The target is a bacterial winged helix DNA-binding domain-containing protein.

Target sequence: MFKELNPILHSQLRLAIMSILLTVEEAEFVYLKEKTQSTAGNLSVQLDKLSEAGYIEVEKSFVGKRPRTACRITAGGRKAMEEYVETLKEYLSGL

Starting minibinder sequence: SEEETEEKKQKKEELEKEYKKAKRKFKRQLKHFLDKFLTFLENNLRNNGSDSAAGSFFKVIVSKLVSLVDEQFKAFMKVKEALEKAQQ

A model of the two together, with the target as the first chain:
């Protein structure tokens, strides 16, 4: 029996975002945009989806007059990634 | 009719062969890319750095892993469903 992969995480861009945040814990929007090679609009949409799922927190602030957006993985996000990987391992062991 | 029963047996055997082949292909590909994914996550956690080359390589691995499940797994499941119907 094959469990469904988490549809929030089973996405090229969203999986990449969460993987990066696992390694650095917190990243600014411009860093994520560079590392994922995404457009600002698409990245913003995907971060909203991850935030709505409770997997990241988005902090908006200012450095002087310049806006700054930082994303941090949550405990729920870490657990969801662990479960995603475990489901893939279960796919492999069930073959 | 004996002819009809033999045709059903032959079709079922062909589906079993396709199932085994698709299963082996998916298992090999999944093991390969899952191993790469896990190795990359371990190395990034250890280095804690912002290596742009590593980031680009990781994007390729993630893309391959997602497409593997979306393409190869679906092909494998299609053959599995056909085999299950032939066994009813």
């Amino acid at each position: 029996m094959f469990k469904e992969l988490n549809p929030i995480l089973h996405s090229q861009l969203r999986l990449a975002i969460m993987s990066i945040l696992l390694t650095v814990e917190e990243a600014e929007f411009v860093y994520l945009k560079e590392k994922t090679q995404s457009t600002a609009g698409n990245l913003s949409v995907q971060l909203d989806k991850l935030s709505e799922a409770g997997y990241i927190e988005v902090e908006k602030s200012f450095v002087g007059k310049r806006p700054r957006t930082a994303c941090r993985i949550t405990a729920g996000g870490r657990k969801a990634m662990e479960e995603y990987v475990e489901t893939l391992k279960e796919y492999l062991s069930g073959l | 009719s004996e002819e009809e029963t033999e045709e059903k047996k032959q079709k079922k055997e062909e589906l079993e062969k396709e199932y085994k082949k698709a299963k082996r292909k998916f298992k090999r590909q999944l093991k390969h890319f899952l191993d790469k994914f896990l190795t990359f996550l371990e190395n990034n956690l250890r280095n804690n750095g912002s290596d742009s080359a590593a980031g680009s390589f990781f994007k390729v691995i993630v893309s391959k892993l997602v497409s593997l499940v979306d393409e190869q797994f679906k092909a494998f499941m299609k053959v599995k469903e056909a085999l299950e119907k032939a066994q009813q």

Every structure and outcome here is computed, and none has been confirmed by experiment.

## Step 1: Met77Asn

Binder Met77, on helix 2, rests against target Phe2. Which way does affinity move with Met77Asn?

Result: Downward, by prediction, so the starting design remains the incumbent. Asn77 makes no lasting contact with the target, probably being too short and polar to cover the aromatic ring.

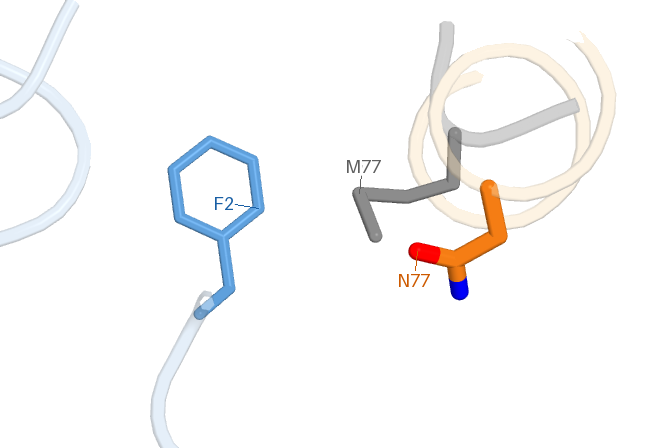
Met77Asn beside target Phe2, with the old side chain gray, the new one orange and the target's residues blue. Here and below, any dashes link polar atoms that lie close in one sampled model; the text goes by what most predictions agree on, which may be fewer bonds.

## Step 2: Ser50Pro/Phe73Tyr

Ser50, in the binder's loop, touches target Tyr31, while Phe73 on helix 2 meets target Phe2 and Tyr91. Is Ser50Pro/Phe73Tyr worth pursuing?

Result: No, predicted binding is far worse. The binder cannot be placed reliably. Proline may distort the loop, or the added hydroxyl may suit its nonpolar surroundings poorly.

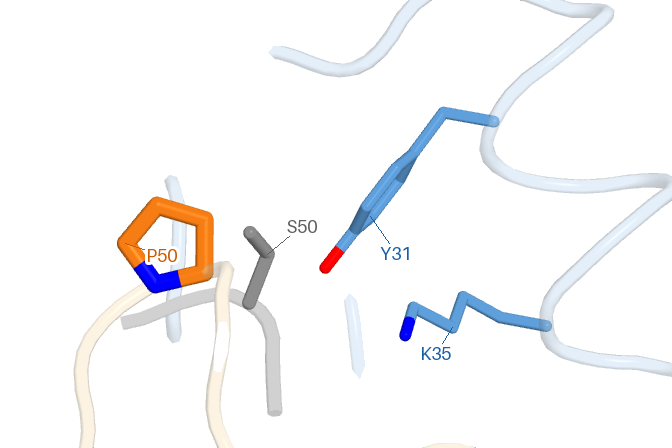
Ser50Pro with target Tyr31 and Lys35.

## Step 3: Lys23Glu/Val62Glu

Binder Lys23, on helix 1, lies against target Leu95, and Val62 on helix 2 against target Leu15 and Ala16. Is Lys23Glu/Val62Glu any cause for concern?

Result: Yes, binding is predicted to worsen greatly. No dependable arrangement of the complex emerges. Burying a charge at position 62 is a plausible cause, though neither edit is tested alone.

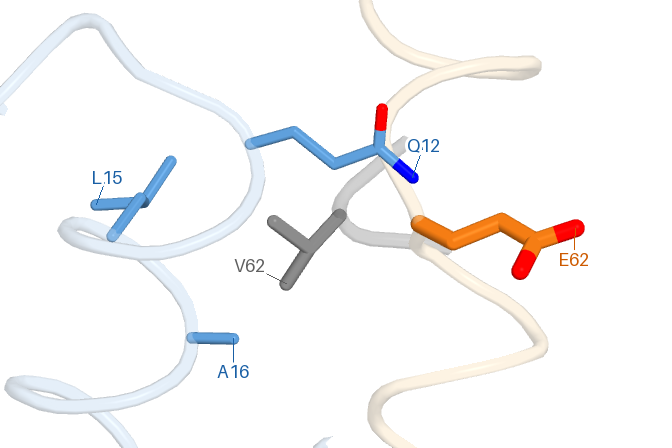
Val62Glu laid onto the incumbent's pose, with target Gln12, Leu15 and Ala16.

## Step 4: Val66Ile/Val69Thr

On binder helix 2, Val66 contacts target His10, Ser11 and Gln12, and Val69 contacts target Leu5 and His10. Would Val66Ile/Val69Thr count as affinity-maturing?

Result: No, it erodes predicted affinity. Ile66 keeps its partners, and Thr69 still touches target Leu5 while hydrogen-bonding to His10. However, binder Lys59 loses target Thr36 and binder Val62 loses target Ala16, suggesting that the helix sits less snugly.

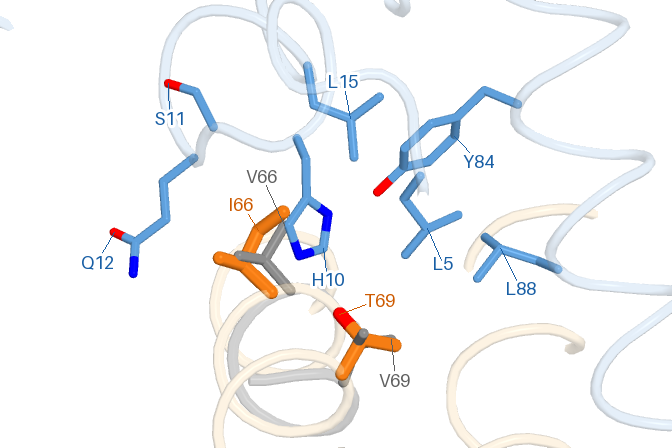
Val66Ile/Val69Thr with target Leu5, His10, Ser11 and Gln12.

## Step 5: Leu30Lys

Binder Leu30, on helix 1, nestles against target Tyr91 and Leu92. What does Leu30Lys do to binding?

Result: It sharply weakens predicted binding. The complex is too uncertain to show new contacts, but this hydrophobic patch probably cannot compensate for stripping water from a charged amine.

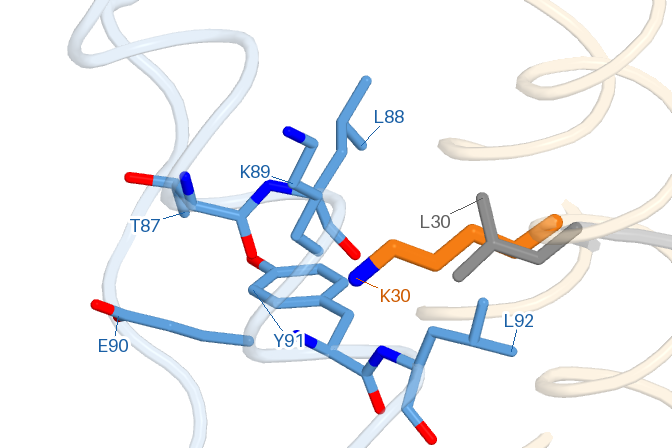
Leu30Lys laid onto the incumbent's pose, with target Leu88, Tyr91 and Leu92.

## Step 6: Leu34Gln/Phe73Trp

Binder Leu34, on helix 1, meets target Leu88 and Lys89, and binder Phe73 meets target Phe2 and Tyr91. Where does affinity go with Leu34Gln/Phe73Trp?

Result: Steeply downward, by prediction. The binder's placement becomes unreliable. Glutamine's polarity, tryptophan's bulk or both could disrupt the hydrophobic fit.

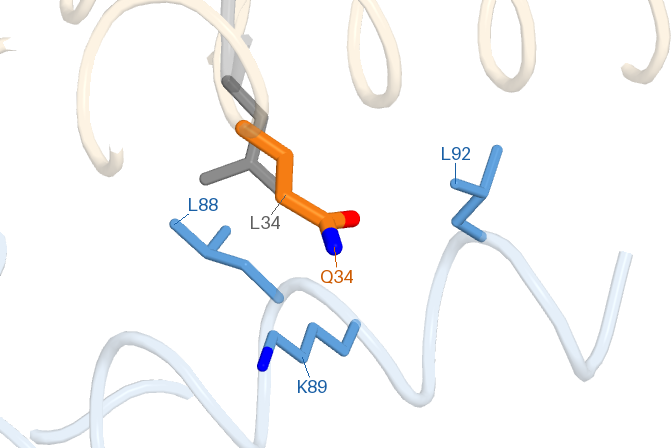
Leu34Gln with target Leu88, Lys89 and Leu92.

## Step 7: Phe73Ile

The ring of binder Phe73 touches two target rings, Phe2 and Tyr91. Is Phe73Ile worth pursuing?

Result: No, it is predicted to bind worse. Ile73 keeps target Phe2 but loses Tyr91. Binder Val69 also loses target Leu5, although binder Phe26 gains target Phe2. Phenylalanine's flat shape and reach seem better suited to bridging the two rings.

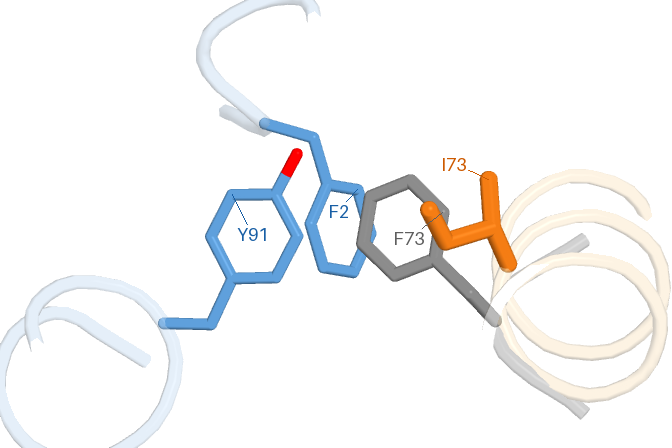
Phe73Ile with target Phe2 and Tyr91.

## Step 8: Lys59Val/Val62Ser

Binder Lys59, on helix 2, touches target Thr36 and hydrogen-bonds to its backbone and to target Gln37. Binder Val62 contacts target Leu15 and Ala16. Is Lys59Val/Val62Ser any cause for concern?

Result: No, it is expected to enhance binding, and it becomes the incumbent. Val59 lies against target Ala16 and Thr36, while Ser62 keeps the old valine's partners. Binder Leu41 shifts from target Ser19 to Leu22, binder Phe58 gains target Ile20, and the backbone of binder Ser52 hydrogen-bonds to target Lys35. Smaller side chains may let the binder settle closer, outweighing lysine's lost hydrogen bonds, but neither edit can be credited alone.

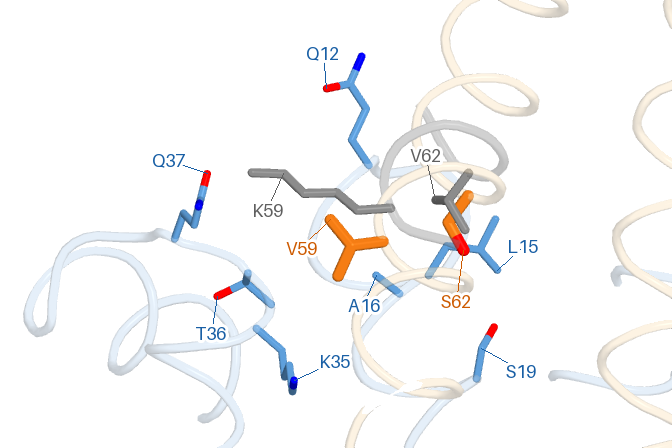
Lys59Val/Val62Ser with target Leu15, Ala16, Thr36 and Gln37.

## Step 9: Glu18Lys

Binder Glu18, on helix 1, has no consistent contact with the target. Would Glu18Lys mature affinity?

Result: No, predicted affinity stays about flat, and the incumbent stands. Lys18 finds no partner either, which probably explains why reversing the charge matters so little.

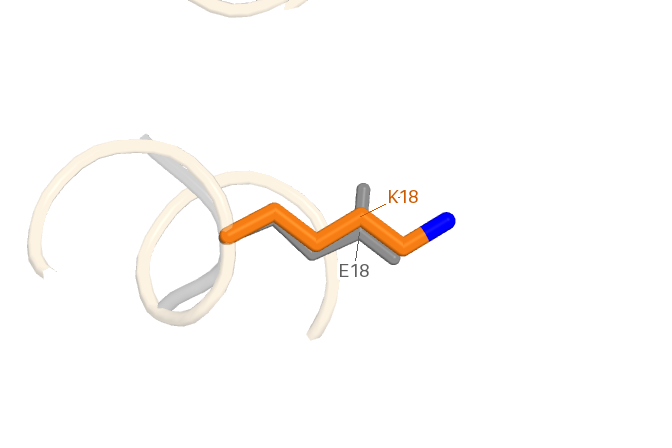
Glu18Lys, with no target residue near enough to draw.

## Step 10: Phe26Met

Binder Phe26, on helix 1, presses against target Leu95. What does Phe26Met do to binding?

Result: It greatly weakens predicted binding. No trustworthy picture of the contacts remains. Methionine is also hydrophobic, so the shape and rigidity of the phenyl ring may be what counts.

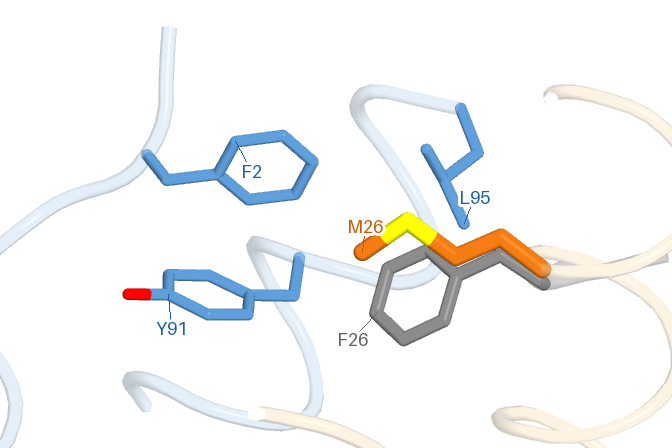
Phe26Met with target Phe2, Tyr91 and Leu95.

## Step 11: Ser63Val

Binder Ser63, on helix 2, touches and hydrogen-bonds to target Gln12. Which way does affinity move with Ser63Val?

Result: Downward, as modelled. Val63 still touches target Gln12, bonding to it through the binder's backbone, and contact with target Val85 passes from binder Leu38 to Phe37. Valine branches close to the backbone, which may fit this helical position poorly.

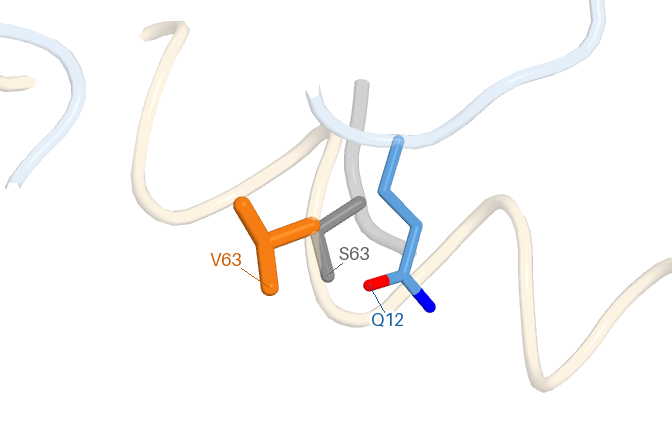
Ser63Val with target Gln12.

## Step 12: Phe26Trp/Leu45Asn

On binder helix 1, Phe26 contacts target Leu95, while Leu45 only grazes target Leu22 and Thr23. Is Phe26Trp/Leu45Asn worth pursuing?

Result: No, predicted binding is far worse. Trp26 reaches target Tyr91 as well as Leu95, and Asn45 stays marginal. Despite some gains elsewhere, binder Leu30 loses target Tyr91, binder Val59 loses target Ala16, and binder Ser63 loses its hydrogen bond to target Gln12. The larger ring may displace its neighbours, though Asn45 could contribute too.

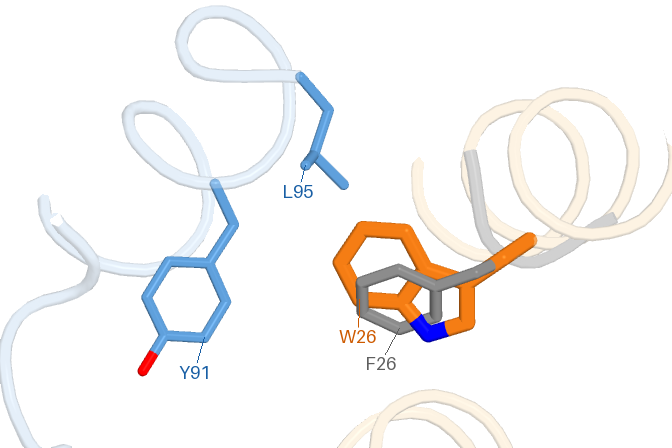
Phe26Trp with target Tyr91 and Leu95.

## Step 13: Phe76Leu

Binder Phe76, on helix 2, lies against target Phe2 and Leu95. Is Phe76Leu any cause for concern?

Result: No, binding is predicted to improve, and the edit joins Lys59Val/Val62Ser in the incumbent. Leu76 keeps only target Leu95, and binder Leu30 loses target Tyr91. These losses do not explain the gain, although a smaller side chain might relieve crowding.

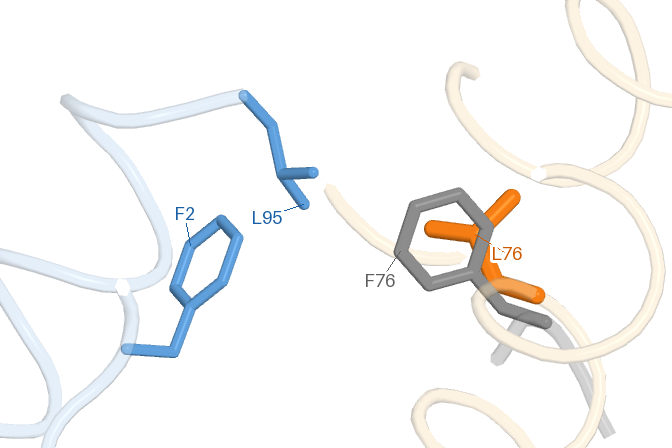
Phe76Leu with target Phe2 and Leu95.

## Step 14: Arg28Lys/Ser63Phe

Binder Arg28, on helix 1, has no regular target partner, while binder Ser63 touches target Gln12. Would Arg28Lys/Ser63Phe count as affinity-maturing?

Result: No, predicted affinity is about level, and neither edit is kept. Lys28 remains uninvolved. Phe63 touches target Gln12 and Ala16, with its backbone hydrogen-bonded to the former. Binder Ser62 moves a hydrogen bond from the backbone of target Ala16 to target Ser19, and binder Val66 gains target Leu15. The rearrangement appears to be an even trade.

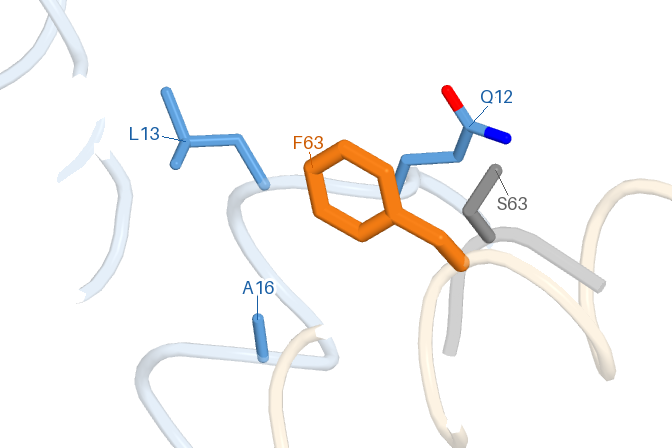
Ser63Phe with target Gln12, Leu13 and Ala16.

## Step 15: Ser63Phe

The incumbent still has Ser63 against target Gln12. What does Ser63Phe alone do to binding?

Result: Nothing notable; predicted binding holds steady, and serine stays. The same contact changes recur, suggesting that Arg28Lys masks nothing. Since phenylalanine is tolerated, neither bulk nor the missing hydroxyl alone seems to explain valine's penalty here.

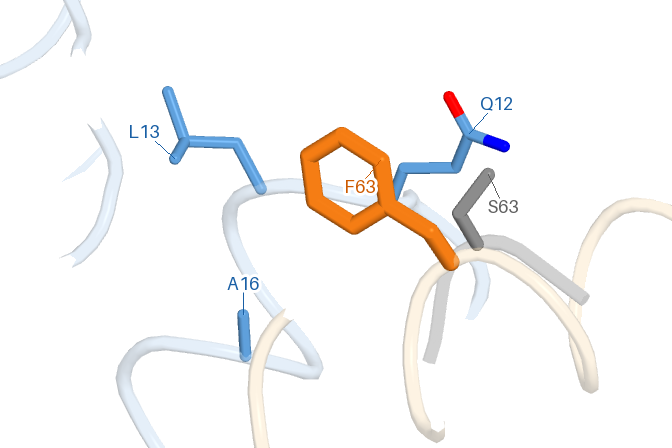
Ser63Phe beside target Gln12, Leu13 and Ala16.

## Step 16: Leu45Lys/Asn48Gly

Binder Leu45 lightly brushes target Leu22 and Thr23, and Asn48 in the binder's loop just reaches target Thr23. Where does affinity go with Leu45Lys/Asn48Gly?

Result: Essentially nowhere, by prediction, so the incumbent stands. Lys45 skims target Leu22 and Gly48 skims target Thr23. Both positions seem peripheral, which hints, without proving it, that tryptophan is the larger problem in Phe26Trp/Leu45Asn.

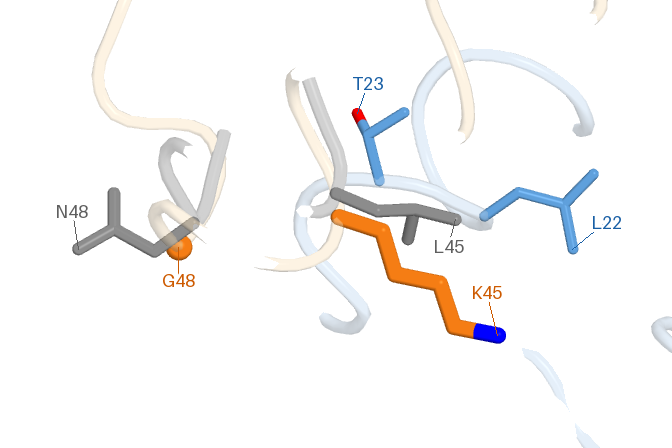
Leu45Lys/Asn48Gly with target Leu22 and Thr23.

## What this target wants

The best design carries Lys59Val/Val62Ser/Phe76Leu and is predicted to bind far better than the start.

Final sequence: SEEETEEKKQKKEELEKEYKKAKRKFKRQLKHFLDKFLTFLENNLRNNGSDSAAGSFFVVISSKLVSLVDEQFKALMKVKEALEKAQQ

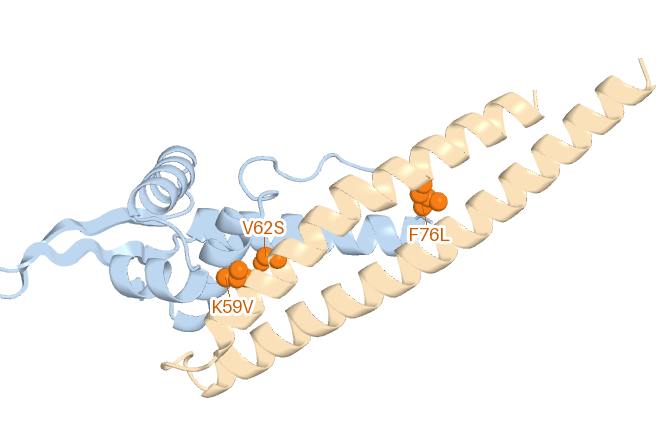
The final complex, with the target pale blue, the binder pale orange and the side chains from Lys59Val/Val62Ser/Phe76Leu as orange spheres.

The predictions favor a closely fitted hydrophobic face against target Phe2, Leu88, Tyr91, Leu92 and Leu95. The binder supplies it with phenylalanine at 26 and 73, leucine at 30, 34 and 76, and methionine at 77. Shape matters alongside hydrophobicity, since giving up the ring helps at 76 but hurts at 26 and 73.

Near target Leu15, Ala16 and Thr36, they favor the small, uncharged pair of binder Val59 and Ser62. Around target His10, valines at binder 66 and 69 fare better than isoleucine and threonine together. Binder position 63 accepts serine or phenylalanine, while the edits tried at 18, 28, 45 and 48 offer no predicted gain.

The predictions argue against lysine at binder position 30, asparagine at 77 and valine at 63. On the weaker evidence of paired edits, they also discourage glutamate at 62, glutamine at 34 and larger rings at 26 or 73.